# Nanobody replacements against a Streptococcus XRE family regulator

The target is an XRE family transcriptional regulator from Streptococcus.

Target sequence: MIEVLSKQEILNLLTNNSRYQISKVTGISEQTLSNYVKGRTDVGNMSYNNAIKLTQYAKENEVETMKHTEQEILDIIKNMELEPDMIDIWEDKDGDIVIAGRGENPNNLRGQEMQYIGFVDNGDVTFE

Starting nanobody, numbered sequentially like the target: QVQLVESGGGLVQPGGSLRLSCAASGIILSYYIVGWYRQAPGKQRELVARSYSDSILRYADSVKGRFTISRDNDKSTVYLQMNSLKPEDTAVYYCNIKLLWPAEPGPDESWGQGTQVTVSS

Predicted complex (target, then binder):
């Protein structure tokens, strides 16, 4: 279930971020984005598809600032003095990672809804 | 019993520095994601910084280059070095821990009670 950004949230996104990068990722032209920012076109008249694309961009950028590279995952595991093998990677409701042993479901340990997102075998990280 | 105790807050002039500390007793800190959050009057609590390990750190855009999160796992202590402070940094700052490795005993998440930071000329 995706909740579309409000008009003001969209304006903040377009004002506070690179419209070139937003255009590149979403496919919405820079001129169209500029028209919203400058008030030439009312954001409230934006197509549903464009509102969804901007909402997903905003969500992905927030998630991407919290995302970890494969090497970062290995470094985190090493910092806990664990072997990087037979490990599953989970994500909690807030988007934070949780590291568990293969076959362990952290939802059974902690009573939370966590999402499986990948694994580590023999020093190799795979995101699914 | 897990307890998080923040200290180091206070009144400081713009451009000044403060160092916040969070003593986290009753846990093995290396098994936790640690972080600092802040809440200004009338605003939602917001993330300031997170530490997933000694070297894997994340910062809010508003504090990058000015604030540094660090930790000392042996002393079970989390730090936030705040430099070049601005009036908009005025808030109550909260220490947070979140369990990274749930096979170990301990709370899923815990919060300190907060320490006030006021930046005013």
């Amino acid at each position: 279930m995706i909740e579309v950004l409000s008009k003001q949230e969209i304006l903040n996104l377009l004002t506070n971020n690179s419209r070139y990068q937003i255009s590149k990722v979403t496919g919405i032209s820079e001129q169209t984005l500029s028209n919203y920012v400058k008030g030439r076109t009312d954001v409230g008249n934006m197509s549903y598809n464009n509102a969804i694309k901007l909402t997903q961009y905003a969500k992905e950028n927030e998630v991407e600032t919290m995302k970890h590279t494969e090497q970062e995952i290995l470094d985190i595991i090493k910092n806990m003095e664990l072997e990087p093998d037979m490990i599953d990677i989970w994500e909690d409701k807030d988007g934070d990672i949780v590291i568990a042993g293969r076959g362990e479901n952290p939802n059974n340990l902690r009573g939370q809804e966590m999402q499986y997102i990948g694994f580590v075998d023999n020093g190799d990280v795979t995101f699914e | 019993q897990v307890q998080l105790v923040e200290s180091g807050g206070g009144l400081v002039q713009p451009g000044g520095s403060l160092r916040l500390s969070c003593a986290a007793s009753g846990i093995i800190l290396s098994y936790y994601i640690v972080g600092w959050y802040r809440q200004a009057p009338g605003k939602q609590r917001e993330l300031v910084a997170r530490s997933y390990s000694d070297s894997i750190l994340r910062y809010a855009d508003s504090v990058k280059g000015r604030f540094t999160i660090s930790r000392d796992n042996d002393k079970s202590t989390v730090y936030l070095q705040m430099n070049s402070l601005k009036p908009e940094d005025t808030a109550v700052y909260y220490c947070n821990i979140k369990l990274l490795w749930p096979a170990e005993p301990g709370p899923d998440e815990s919060w300190g009670q907060g320490t006030q930071v006021t930046v005013s000329s």

Every structure and binding effect described here is a computed prediction rather than a measurement.

## The binding loops

Problem: How do the replacements Y31G, R58S and D108N affect the starting nanobody?

Solution: The predicted effect is strongly negative, so the start remains the incumbent, the best design so far. In CDR1, glycine removes the ring that lay against target M80. In CDR2, serine gives up arginine's salt bridge to target E72 and its hydrogen bonds to the target backbone at T65 and K67. In CDR3, N108 bonds to the backbone of target L109, where aspartate engaged target R110 and Q112. The pose also shifts, and no single replacement can be blamed.

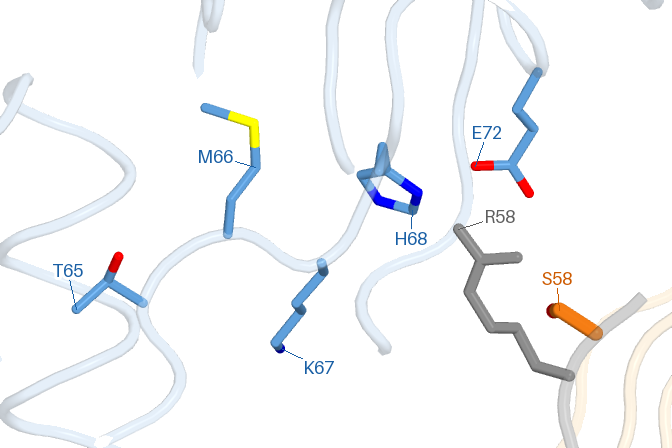
R58S beside target T65, K67 and E72, with the old side chain gray, the new one orange and target residues blue. These views use one predicted model apiece and draw its polar contacts as dashes; the discussion ignores those that don't recur across predictions.

Problem: What happens with I56V, L99A and G106E?

Solution: This mutant ranks better and becomes the incumbent. In CDR2, the shorter V56 still touches E72 and I76 on the target helix but no longer reaches its D75. In CDR3, A99 trades leucine's packing against target R110 for a backbone hydrogen bond to it, and both A99 and binder P102 now meet target L109. E106 loses glycine's backbone bond to target R110. Smaller side chains may let the loops settle more comfortably, though their contributions cannot be separated.

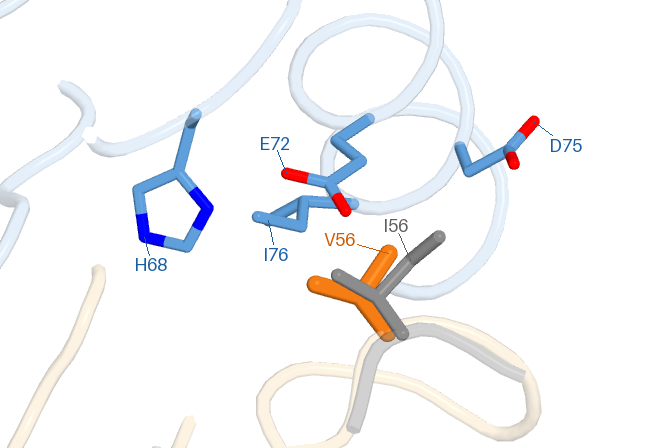
I56V with target H68, E72, D75 and I76.

Problem: Where does a mutant with S30N and Y52F rank?

Solution: It ranks better, and both replacements carry forward. In CDR1, serine only grazed target N79 and M80, whereas N30 forms hydrogen bonds with target N79 that involve each residue's backbone. The longer amide plausibly suits this polar partner. In CDR2, F52 keeps tyrosine's contacts with target H68, I76 and I97, suggesting that this packing does not need the hydroxyl.

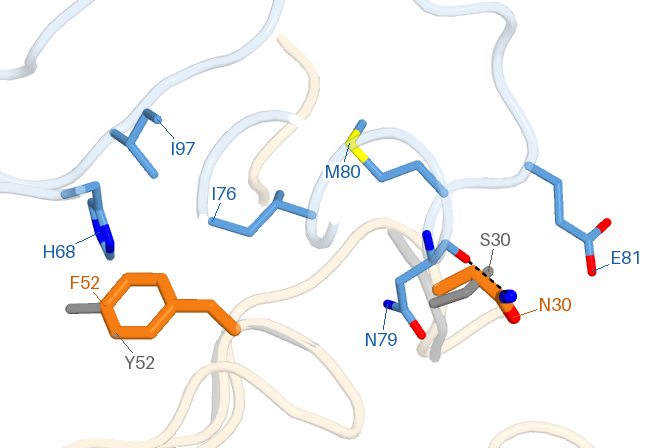
Y52F and S30N near target H68, I76, N79 and I97, with the old binder laid onto the new pose.

## Around target N79, M80 and D96

Problem: What do I33P, S53L and P102V do together?

Solution: The mutant ranks far worse and is dropped. In the incumbent, I33 of CDR1 brushes target D96 and I97, S53 of CDR2 rests against target N79, and P102 of CDR3 meets target V98, A100, P106 and L109. The mutant cannot be placed reliably, so its contacts offer no explanation. Adding one proline and removing another could reshape the loops, and leucine may crowd serine's spot.

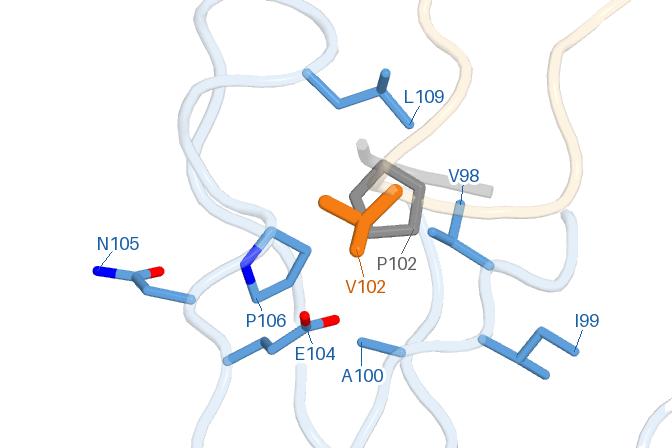
P102V among target V98, A100, P106 and L109.

Problem: How does the design respond to Y31F with Y59K?

Solution: The predicted effect is sharply negative, and the incumbent stays. Binder Y31 lies against target M80, while Y59 in CDR2 has no lasting target partner. No dependable complex emerges for the mutant. Phenylalanine keeps the ring, so the cause might be the missing hydroxyl or an indirect effect of lysine on the nanobody itself.

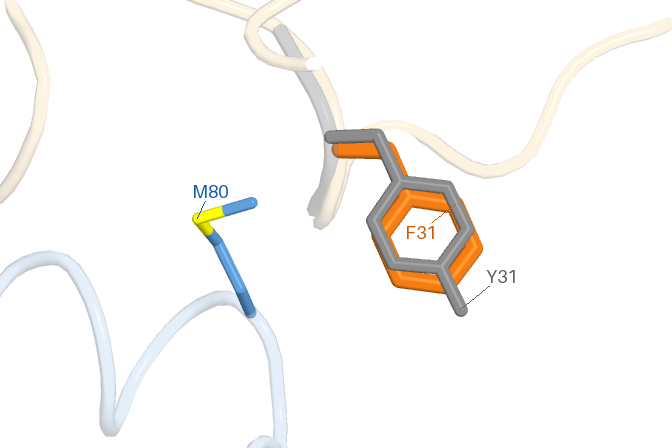
Y31F beside target M80, with the mutant laid onto the earlier design's pose.

Problem: What follows from R50Q and A103G?

Solution: This pair ranks far worse and is not kept. R50 in CDR2 forms a salt bridge with target D96, which neutral glutamine cannot reproduce. A103 in CDR3 makes no consistent contact, although glycine could loosen its loop. The lost charge is a reasonable suspect, but the mutant's placement is too uncertain to confirm it.

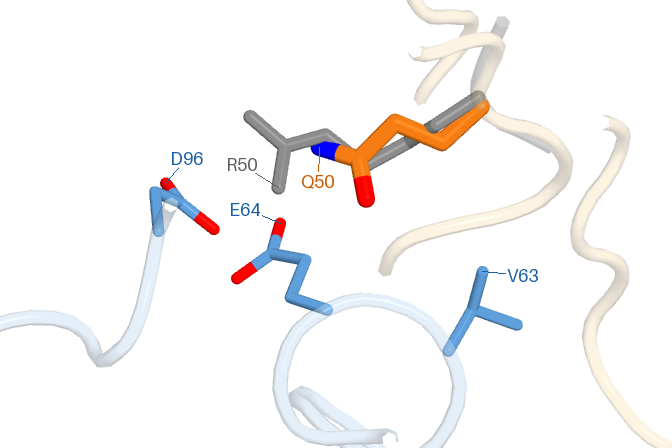
R50Q near target V63, E64 and D96, with the mutant laid onto the earlier design's pose.

Problem: How do D54P and A103L fare?

Solution: Their predicted effect is positive, giving a new incumbent. In CDR2, P54 sits against target N79, which aspartate hardly reached, and proline may also steady the turn. L103 only skims target E104. Elsewhere, binder S53 gains contact with target I76 and binder A99 with target L109. The mutant advances even though binder P102 leaves target L109 and binder D108 loses its salt bridge to target R110.

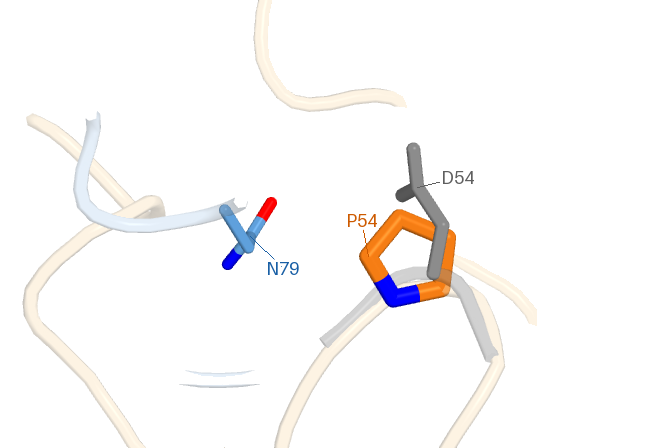
D54P beside target N79.

## The target helix and neighbouring strands

Problem: What is the effect of V56Y with R58K?

Solution: The predicted effect is strongly negative, leaving the incumbent in place. Y56 keeps valine's contacts, reaches target I97, and adds hydrogen bonds to that residue's backbone and to target D96. Yet K58 retains none of arginine's links to target K67, H68 and E72. Binder F52 also loses target H68, and binder L100 loses target M80. Lysine may be unable to mimic arginine's broad hydrogen-bonding group, or tyrosine may displace the loop.

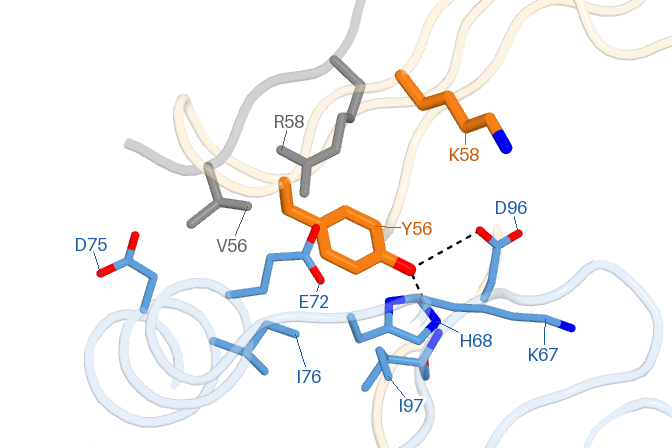
V56Y and R58K with target K67, H68, E72, I76, D96 and I97.

Problem: How does a mutant carrying F52L and P102E compare?

Solution: It ranks far worse than the incumbent, which stands. L52 touches target I76 and I97 but loses target H68, as does binder R58. E102 gains a main-chain hydrogen bond with target I99 while bringing its negative charge close to target E104. Repulsion and the missing aromatic ring could each outweigh the new bond.

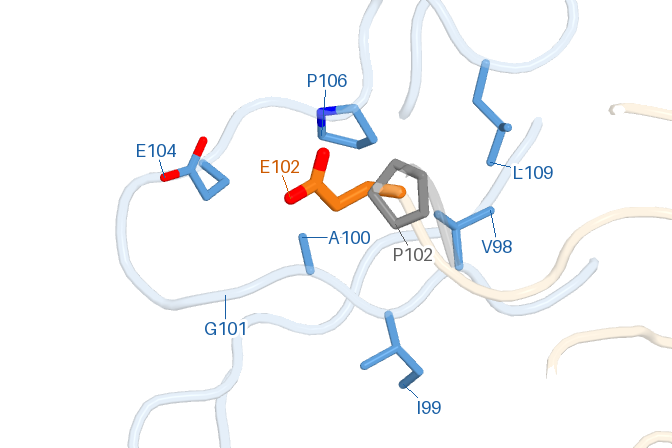
P102E near target I99, A100, E104 and P106.

Problem: What comes of Y31W and R50M?

Solution: A large negative effect is predicted, and neither is retained. W31 extends from target M80 to target L82. M50 still touches target D96 but cannot form a salt bridge. Binder K98 stops packing against target D96, and binder A99 against target L109. As with R50Q, removing the charge may be costly, although neither mutant tests that alone.

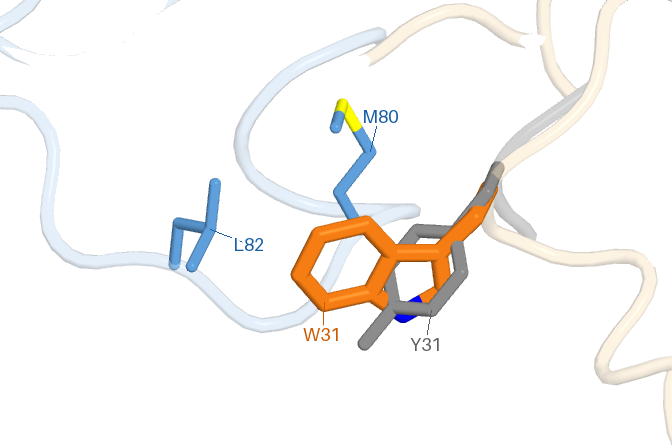
Y31W with target M80 and L82.

Problem: Where do V34A and W101I leave the design?

Solution: The predicted effect is about neutral, so the incumbent is unchanged. Position 34 in CDR1 has no persistent target contact with either side chain. In CDR3, I101 keeps target M80 and I99 while giving up target L82 and A100. A smaller hydrophobic residue therefore seems adequate here, at least alongside V34A.

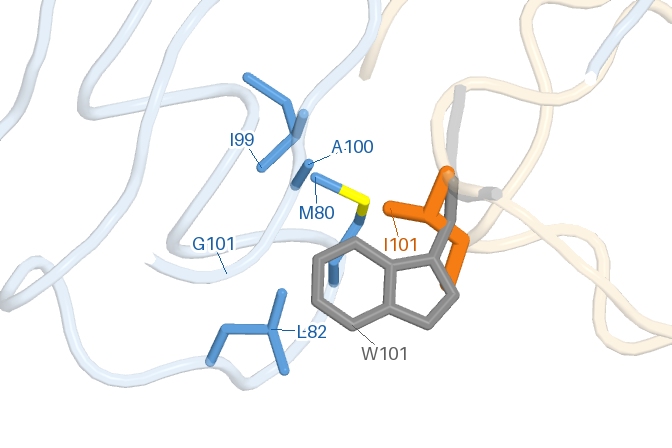
W101I among target M80, L82, I99 and A100.

## The acidic patches and target I76

Problem: How do I33R, V56I and L103M rank together?

Solution: They rank far worse and are set aside. R33 adds a salt bridge to target D96, I56 touches target D75 instead of I76, and M103 loses leucine's faint contact with target E104. Binder S53 and S55 lose their respective links to target I76 and D75. Since binder R50 and K98 already pair with target D96, another large cation may crowd the site, while isoleucine may disturb CDR2's fit.

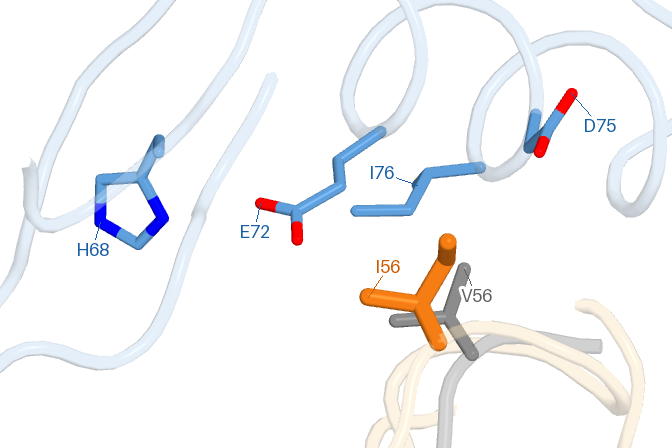
V56I with target H68, E72, D75 and I76.

Problem: What results from P54Y and V56H?

Solution: The incumbent holds, as the predicted effect is heavily negative. Y54 scarcely meets target N79, where proline packed. H56 gains a hydrogen bond to target D75 but leaves target I76, as does binder S53. Binder F52 and R58 both lose their links to target H68. These bulkier residues probably change how CDR2 lies along the helix.

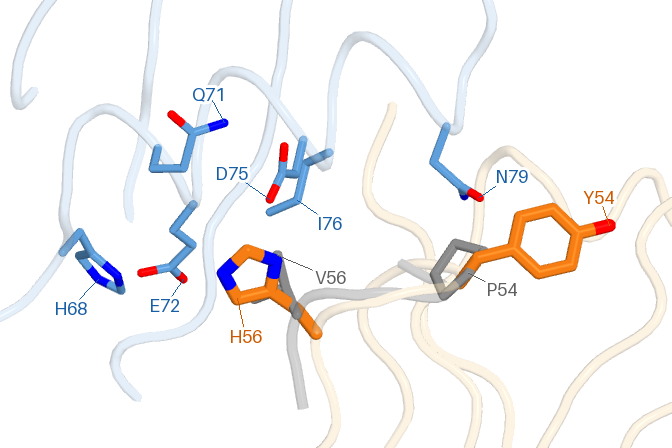
V56H and P54Y near target H68, E72, D75, I76 and N79.

Problem: What do I33V, S53I and K98F bring?

Solution: This mutant ranks far worse and is discarded. In the incumbent, I33 touches target D96, S53 fits against target I76 and N79, and K98 in CDR3 forms salt bridges with target D92, D94 and D96. Phenylalanine cannot balance that acidic cluster, and isoleucine may be too large at position 53. Without a trustworthy model of the mutant complex, both reasons remain inferences.

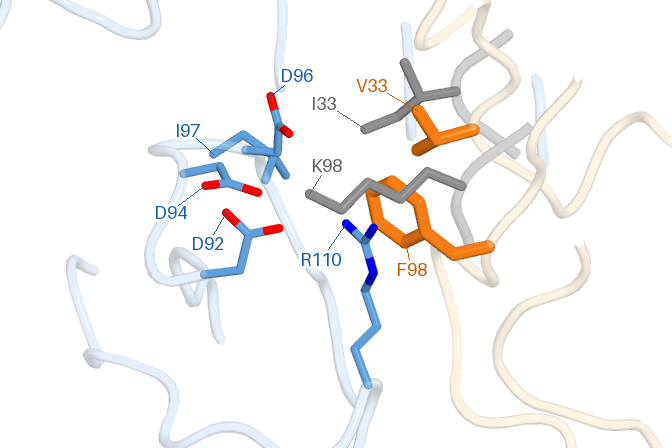
K98F and I33V with target D92, D94, D96, I97 and R110.

Problem: How does V56F with L100G perform?

Solution: It ranks far worse, and the incumbent is kept. In CDR3, G100 preserves the main-chain hydrogen bond with target I99 but loses leucine's packing against target I76, M80 and I97. F56 retains only target E72, and binder F52 and R58 lose their links to target H68. Backbone pairing apparently cannot offset the reduced cover of this hydrophobic patch.

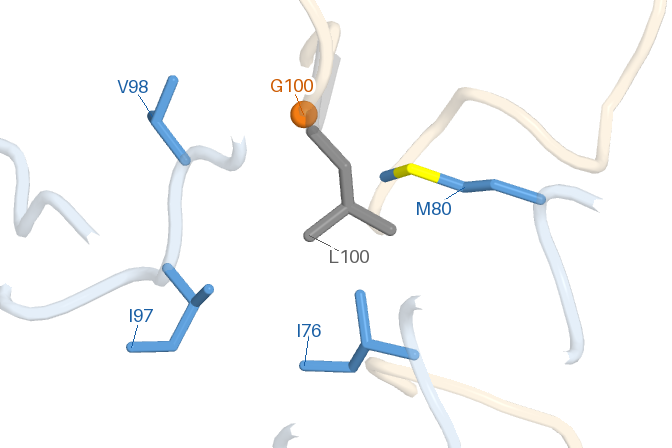
L100G beside target I76, M80, I97 and V98.

## The whole interface

The best design overall is the incumbent formed by adding D54P and A103L. It ranks far better than the start and carries S30N, Y52F, D54P, I56V, L99A, A103L and G106E.

Final sequence: QVQLVESGGGLVQPGGSLRLSCAASGIILNYYIVGWYRQAPGKQRELVARSFSPSVLRYADSVKGRFTISRDNDKSTVYLQMNSLKPEDTAVYYCNIKALWPLEPEPDESWGQGTQVTVSS

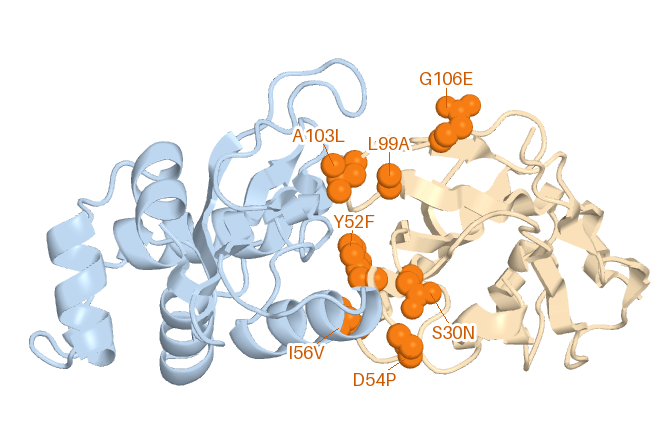
The final complex, with the target pale blue, the binder pale orange and side chains that differ from the start as orange spheres.

## What this target wants

The predictions favor a hydrophobic centre flanked by positive charges, although every mutant combines replacements, so individual preferences are inferred. Binder L100 covers target I76, M80 and I97 while pairing its backbone with target I99. Binder Y31 and a hydrophobic residue at 101, either tryptophan or isoleucine, extend that cover. Around this centre, binder R50 and K98 meet the target's aspartate cluster, and binder R58 engages target K67, H68 and E72.

Along the target helix, the favored binder has a hydrogen-bonding N30, an aromatic ring at 52, and compact side chains at S53, P54 and V56. The predictions argue against enlarging those compact residues, replacing the basic ones, stripping the side chain from binder position 31 or 100, or putting an acid at binder position 102 beside target E104. They favor preserving the existing network over adding a hydrogen bond or salt bridge at its expense.